Engineer: A loop proline, ringed by hydrophobic binder side chains, marks this site on a flavin reductase family protein from Komagataeibacter rhaeticus.

The target is: MDKSFREAMSRLASGVCIVATDGVAGRAGATLTSVTSVTDSPGTVLLCLNRNSMSLPAILGNGVLSINILAQTHRPISDCFASPIRHEEKFRNGIWTFSTGRCPALEGSLATLQCSIASSVESGSHTVMFCTVNEIDLHDAPAQPLIYFSRGYVNNQPQT

The starting minibinder is: MTLREQLEAAKEALEDPGLRAFVKGVLQNPKVFARLEAAYEKTGDVLEALEEVAYQISDFRYFADGFRR

Predicted starting complex, target first:
């Protein structure tokens, strides 16, 4: 079951995001592919974090997070935030804006969503968090999304 | 060769920057390294143990298959 489930889910091509938080419980961040839209009334997303994630205690403790939708140029930063290295070291990778009252925002992201955690549910190995979107920053520059599929990042450019 | 030494060697041999960064994090983090030790006791194979640890702790799901290929 585990191998078949993991294989099936690896075939679902997914946009890569970095979730980040800052506040009284500290600064943390993690790469994930589990962000999905729930409703726009009000703007609500969900995401899933491993209960063993190094970022989960800070995210839950702060009650706020940003969701940074990655461009292809962020691939090295995505690798960094997917690793169990120290959060201080993670944030030395990429250009991050640290603003009062906001969670860290990654320069060049396709979009950044500033969110509050509305509720959470435990499901096996993961915490499912429903997040209300409070602010949206849309980046106008042309950029290709960072996509993950079947054990690797996908090249989105036409091959001709 | 100790498990830590095997892991250092694996890190230097890995060409994928993301997998190298993951191994670096395992070496830095005592709790994560302990998970690797437990997985290694079961598998006897450092790469298989790294895959299992990645599935146990990572939210970037399924990149772990890259350790073998």
């Amino acid at each position: 079951m585990d191998k078949s489930f993991r294989e099936a889910m690896s075939r679902l091509a997914s946009g890569v995001c970095i979730v980040a938080t800052d506040g009284v419980a500290g600064r943390a961040g993690a790469t994930l592919t589990s962000v999905t839209s729930v409703t726009d009334s009000p703007g609500t997303v969900l995401l899933c974090l491993n209960r063993n994630s190094m970022s989960l205690p800070a995210i839950l403790g702060n009650g706020v997070l940003s969701i940074n939708i990655l461009a292809q140029t962020h691939r090295p930063i995505s690798d960094c935030f997917a690793s169990p290295i120290r959060h201080e070291e993670k944030f030395r990778n990429g250009i991050w804006t640290f603003s009062t009252g906001r969670c860290p925002a990654l320069e060049g992201s396709l979009a950044t969503l500033q969110c509050s955690i509305a509720s959470s549910v435990e499901s096996g190995s993961h915490t499912v968090m429903f997040c209300t979107v409070n602010e949206i920053d849309l980046h106008d520059a042309p950029a290709q999304p960072l996509i993950y599929f079947s054990r690797g990042y996908v090249n989105n450019q036409p091959q001709t | 060769m100790t498990l830590r030494e095997q892991l250092e060697a694996a890190k230097e041999a890995l060409e994928d920057p993301g997998l190298r960064a993951f191994v670096k994090g395992v070496l830095q983090n005592p709790k994560v390294f302990a998970r690797l030790e437990a997985a290694y006791e079961k598998t006897g194979d450092v790469l298989e143990a790294l895959e299992e640890v990645a599935y146990q702790i990572s939210d970037f799901r399924y990149f772990a298959d890259g350790f073998r290929r």

What holds them together?

Analyst: All structures and binding effects here are model predictions, and experiments might show something different. Binder F22, V32 and I57 surround that proline, target P84. In a binder loop, D59 hydrogen-bonds to target N50 and S53, while F60 fills a pocket lined by target V16, T31, T33, A82, Y148 and Y153.

Engineer: With that binder as the parent sequence, what do Q56H and F60T do together?

Analyst: The predicted effect is negative. H56 keeps a backbone hydrogen bond to target N50 but loses the one to N52. T60 only grazes target T33, giving up the pocket and a backbone bond to T31. Threonine is probably too small, though either edit could contribute.

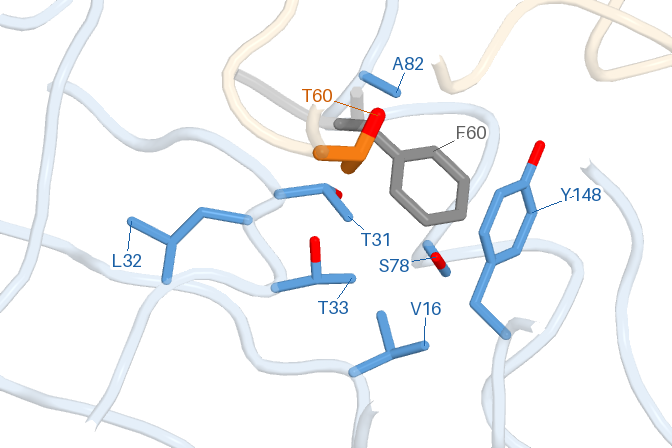
F60T is shown with the old side chain gray, the new one orange, and target residues including V16, T31, T33 and Y148 blue. Each close-up shows one of several predicted models, with close polar atoms joined by dashes; the discussion ignores those that don't recur across predictions.

Engineer: What about D59A with F63S?

Analyst: This variant is disfavored by the calculation. Alanine cannot make the aspartate's hydrogen bonds and has no lasting target contact. Position 63, in helix 5, makes little contact before or after. The binder also shifts, which suggests that D59 helps position it.

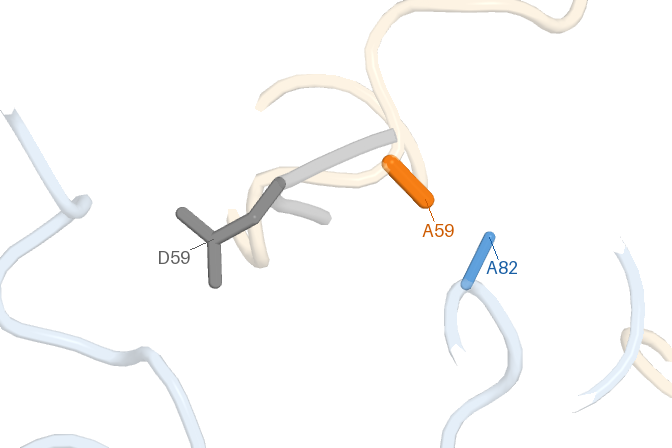
D59A is shown near target A82, with the old binder laid onto the new pose.

Engineer: And I57R, in helix 4?

Analyst: It is predicted to destabilize the complex. Arginine still rests against target P84, but brings positive charge near target K90. Binder D59 also loses its bond to the target N50 backbone, so both repulsion and a disturbed loop may matter.

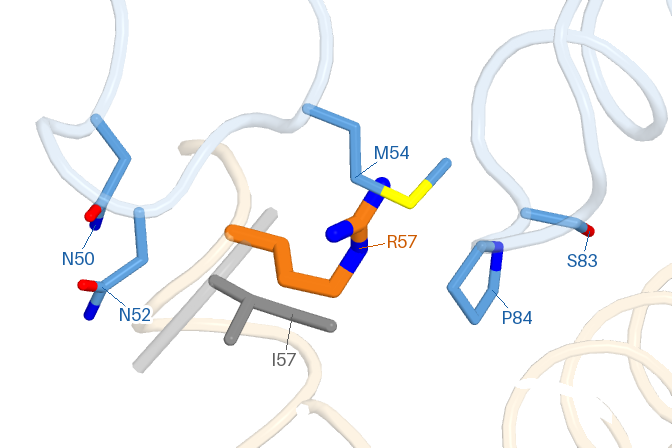
I57R appears beside target N52, M54 and P84.

Engineer: How does I57Y fare alongside Q28E?

Analyst: The pair is expected to reduce affinity. Tyrosine leaves target P84 for N52 and M54, and E28, in helix 2, loses the glutamine's contact with target I85. Both replacements at 57 come with loss of binder Q56's backbone bond to target N52, hinting that isoleucine fits this corner better.

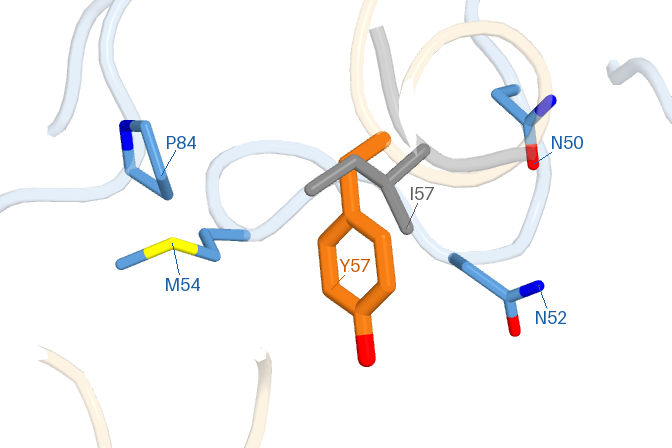
I57Y is drawn with target N50, N52, M54 and P84.

Engineer: What happens with Y62R, in helix 5?

Analyst: The predicted effect is positive, and this variant becomes the parent sequence. Tyrosine lies against target R6, M9 and S10, whereas arginine reaches Y148 and forms a salt bridge with D79. That charge pairing plausibly drives the gain. Nearby, binder R61 engages target S10 and binder D59 bonds to target H126, although binder D65 loses its salt bridge to target R151.

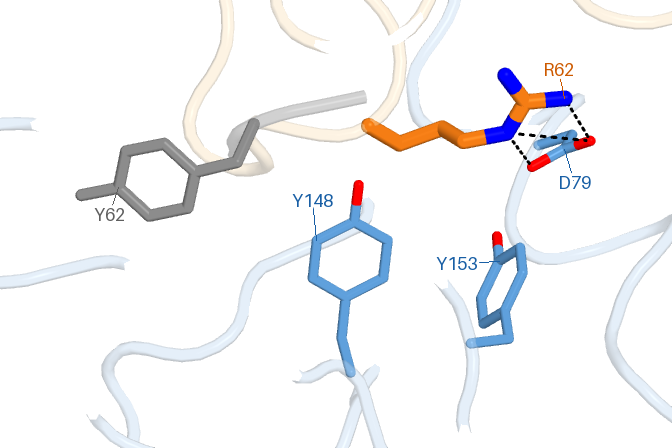
Y62R is shown with target D79, Y148 and Y153, with the old binder laid onto the new pose.

Engineer: Next door, what does R61H do?

Analyst: The calculation disfavors it. R61 hydrogen-bonds to the backbone of target S10 and S150 and lies against S10 and Y148. Histidine merely brushes Y148, probably because it lacks arginine's reach.

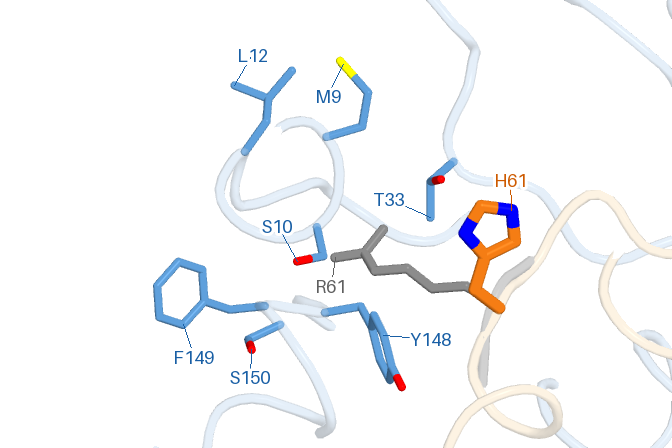
R61H appears among target S10, Y148 and S150.

Engineer: Suppose N29E and D65E go in together?

Analyst: They are predicted to destabilize the complex. In a binder loop, E29 turns a faint contact into packing against target M54 and a salt bridge with R86. In helix 5, however, E65 loses the aspartate's hydrogen bonds to target Y148 and R151, and binder R68 lets go of R151. Those losses may outweigh the new bridge.

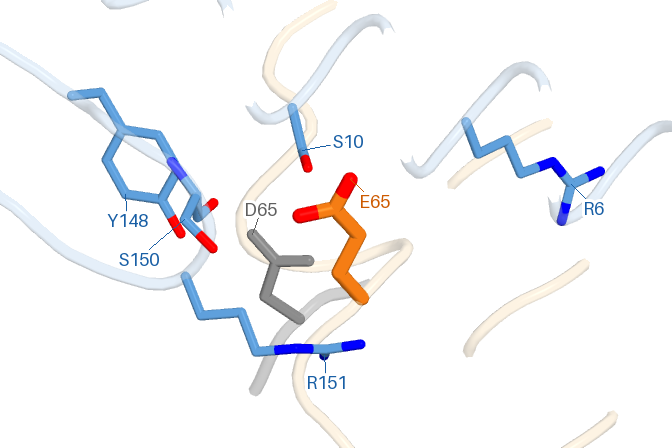
D65E is drawn near target S10, Y148, S150 and R151.

Engineer: How about F22Q with F63Y?

Analyst: The predicted effect is strongly negative. Q22, in helix 2, still meets target P84. Y63 keeps the packing against target D79 and A82 that F63 has in this parent, and adds a hydrogen bond to the D79 backbone. Binder I57 loses P84, so poorer hydrophobic cover of the proline is possible, but the contacts do not readily explain so large a drop.

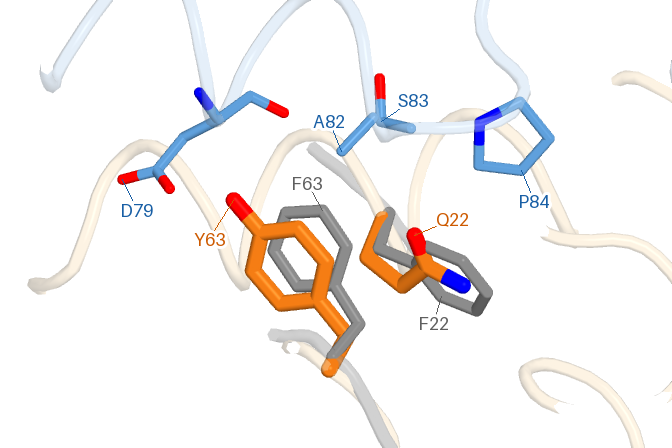
F63Y and F22Q are shown with target D79, A82, S83 and P84.

Engineer: What comes of G25W plus R68Y?

Analyst: Affinity is expected to fall. Tryptophan, in helix 2, adds packing against target P84, which glycine hardly reaches. Y68, in the binder's tail, stays against target R151 and removes a like-charge pairing, but loses the backbone bond there. The salt bridge from binder K24 to target E89 also goes, perhaps disturbed by the bulky neighbor.

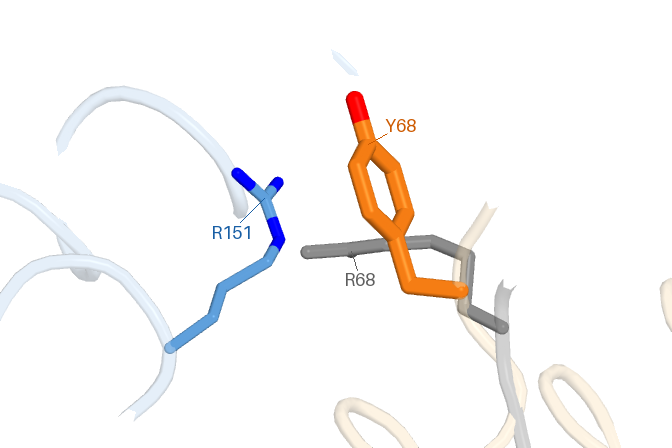
R68Y appears next to target R151.

Engineer: And Q28E combined with F60M?

Analyst: That variant is strongly disfavored by the calculation. E28 trades a hydrogen bond to the target R86 backbone for a place near target E89, where the acids likely repel. Methionine touches the same pocket residues as phenylalanine, though neighboring binder R61 loses contacts. This pair alone cannot apportion the cost.

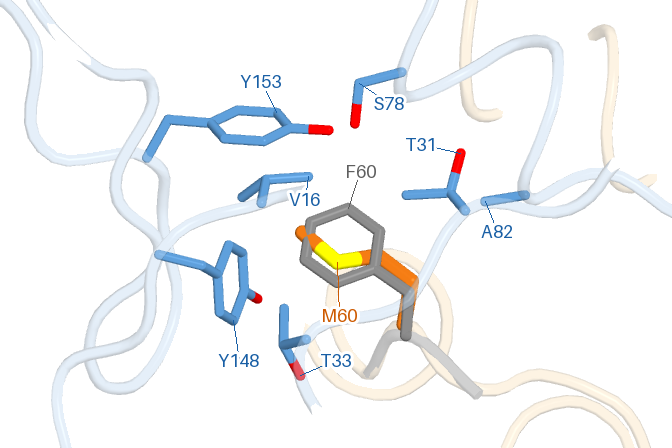
F60M is shown amid target V16, T31, T33, A82, Y148 and Y153.

Engineer: What does N29E do by itself?

Analyst: Its predicted effect is negative. Glutamate settles against target M54, which asparagine only skims, but forms no salt bridge with R86 here. Binder R61 and R68 lose hydrogen bonds to target S150 and R151, respectively, and the added packing apparently does not compensate.

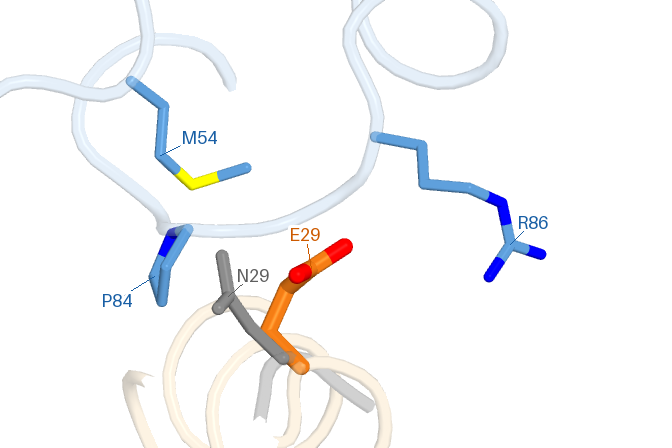
N29E is drawn with target M54, P84 and R86.

Engineer: What about R35M, in helix 3?

Analyst: Predicted binding is essentially unchanged, and the parent sequence stays. Methionine gives up arginine's hydrogen bond and most of its contact with target N52, suggesting that this interaction contributes little.

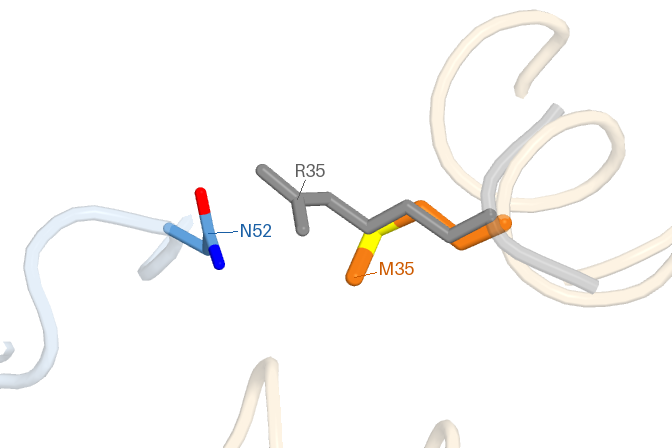
R35M appears beside target N52.

Engineer: How does D59M fare?

Analyst: It is predicted to destabilize the complex severely. Aspartate lies against target L49 and N50, bonding to the N50 backbone and H126. Methionine cannot replace those bonds and moves to target T31, Y148 and Y153, which line binder F60's pocket in the parent. The pose shifts, as in the variant containing D59A, consistent with a lost polar anchor.

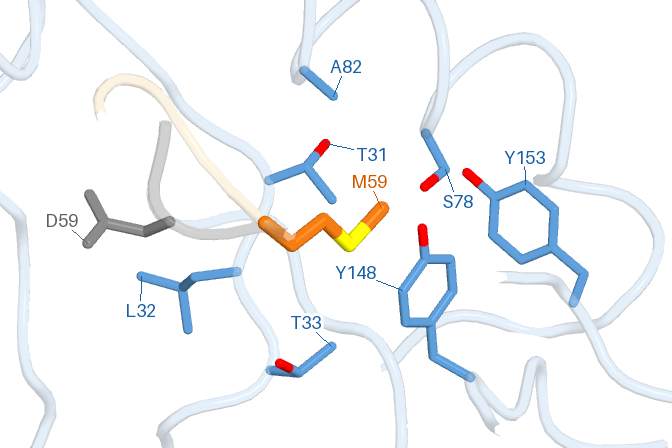
D59M is shown with target T31, T33, Y148 and Y153.

Engineer: And F60M alone?

Analyst: It is expected to reduce affinity. The pocket partners are the same, but a flexible chain probably fills the space less well than an aromatic ring, and binder R61 loses its hold on target S10 and Y148. The penalty is smaller than with Q28E included, implying that Q28E adds a cost in that pair.

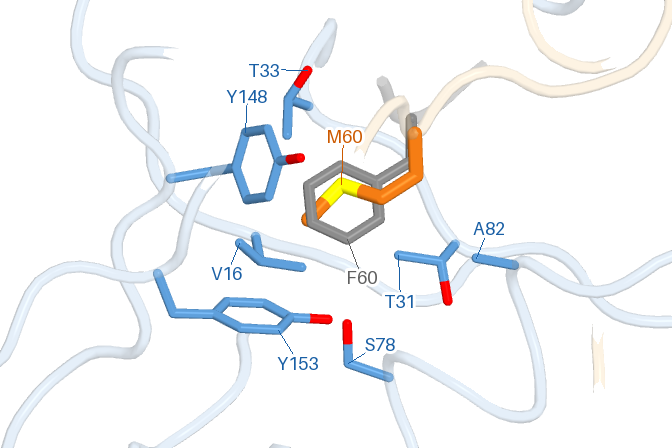
F60M is drawn among target V16, T31, T33, Y148 and Y153.

Engineer: What does D59H give?

Analyst: A strongly negative predicted effect. Histidine makes only glancing contact with target T33, C48 and N50, and the bonds to N50 and H126 vanish. Polarity alone seems insufficient, and the site appears to suit a compact carboxylate.

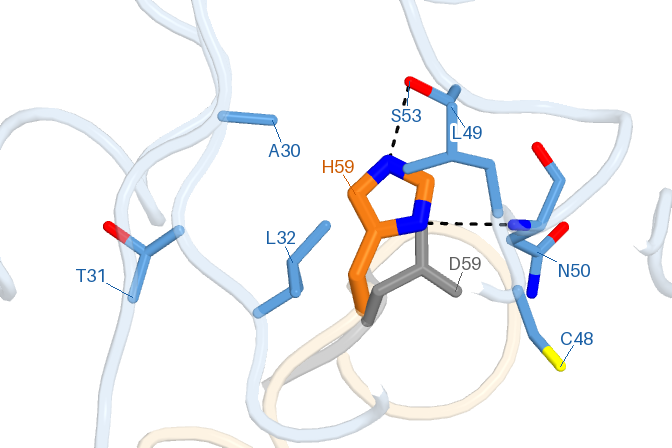
D59H appears near target C48, L49, N50 and S53.

Engineer: What happens when A21L accompanies N29E?

Analyst: The pair is expected to enhance affinity, and both edits join Y62R in the parent sequence. In helix 2, alanine scarcely reaches target S83 and I85, while leucine nestles against both and C80. E29 contacts target M54 and forms the R86 salt bridge. Since N29E alone is disfavored, leucine appears to tip the balance, probably through hydrophobic packing, though its effect without E29 is unknown.

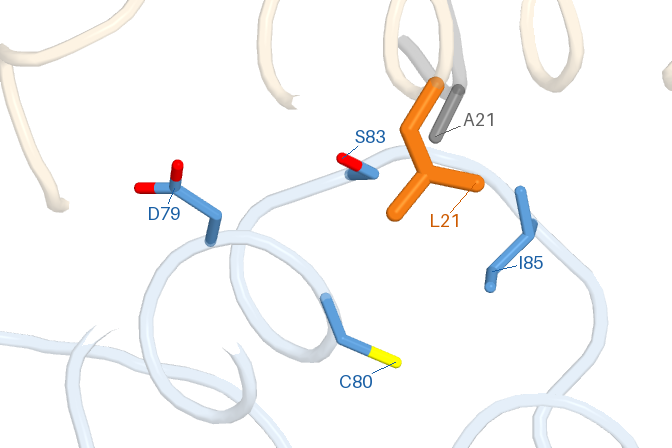
A21L is shown with target D79, C80, S83 and I85.

Engineer: On that parent, what does R61Y do?

Analyst: The calculation disfavors it. Tyrosine contacts target A82 in place of S10 and Y148, and binder R62 loses its salt bridge to target D79. The ring seems to rearrange its neighbors' interactions.

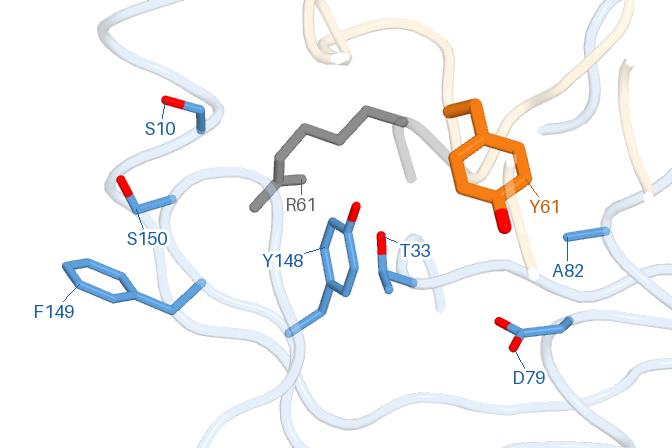
R61Y is drawn near target S10, D79, A82 and Y148.

Engineer: And R62F?

Analyst: A large loss of affinity is predicted. Phenylalanine cannot pair with target D79, and arginine's packing against Y148 and Y153 gives way to faint contact with Y148 and R151. Binder F63 and D65 lose contacts too. Together with the starting tyrosine, this suggests that the position prefers a long cation to an aromatic ring.

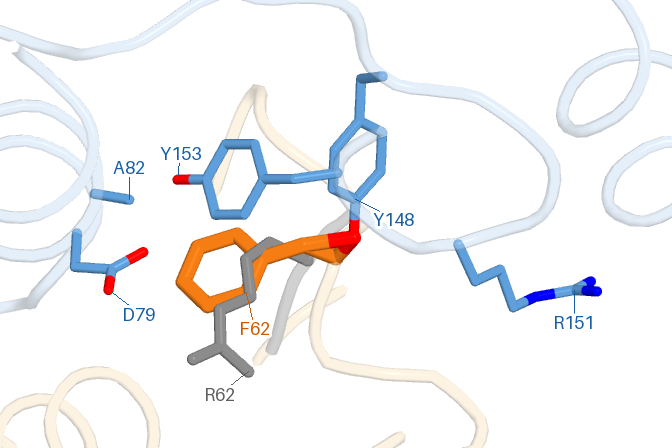
R62F appears with target D79, Y148, R151 and Y153.

Engineer: How does R61H behave in the current parent sequence?

Analyst: It is predicted to destabilize the complex here too. Arginine's packing against target S10 and Y148 dwindles to a light touch on Y148, again pointing to insufficient reach.

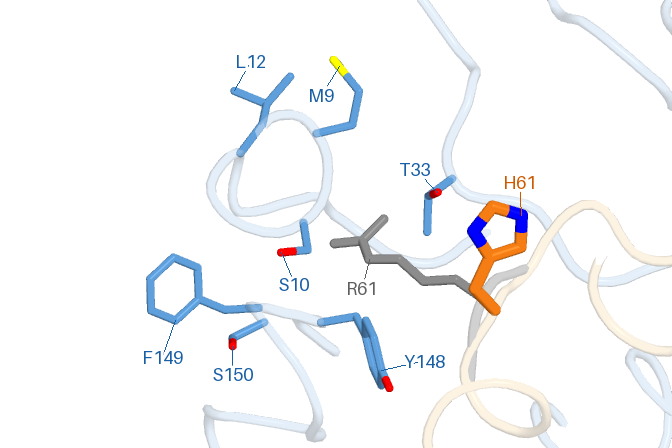
R61H is shown beside target S10, Y148 and S150.

Engineer: Which design comes out best overall?

Analyst: The variant carrying A21L, N29E and Y62R is strongly favored over the start by the calculation, and its interface is modelled with confidence.

Its sequence is: MTLREQLEAAKEALEDPGLRLFVKGVLQEPKVFARLEAAYEKTGDVLEALEEVAYQISDFRRFADGFRR

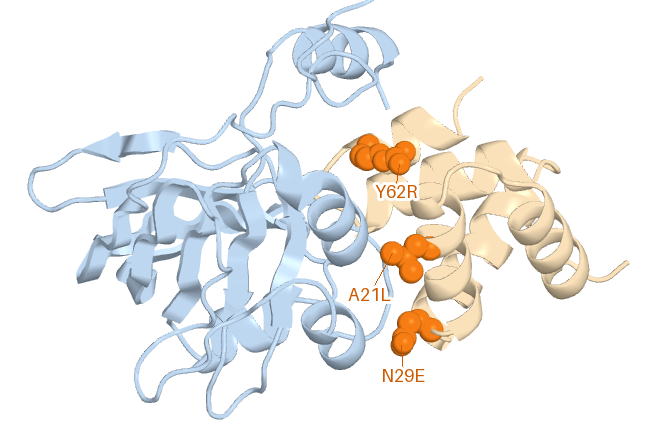
The whole final complex is shown with the target pale blue, the binder pale orange, and side chains that differ from the start as orange spheres.

Engineer: So what does this target want from a binder?

Analyst: The predictions favor an interface centered on binder positions 59 to 62. They prefer aspartate at 59 for bonding to target N50 and H126, phenylalanine at 60 for the pocket, arginine at 61 for reaching target S10 and Y148, and arginine at 62 for pairing with target D79.

They also favor hydrophobic cover from binder L21, F22 and I57 around target C80, P84 and I85. Binder E29 is favored only alongside L21, while position 35 tolerates methionine. Keeping binder F22 and D65 looks sensible, though that evidence comes from paired edits.

The predictions argue against replacing the aspartate at 59, removing the ring at 60, or putting rings at 61 or 62. They also discourage like charges close together, such as arginine at 57 near target K90 or glutamate at 28 near target E89.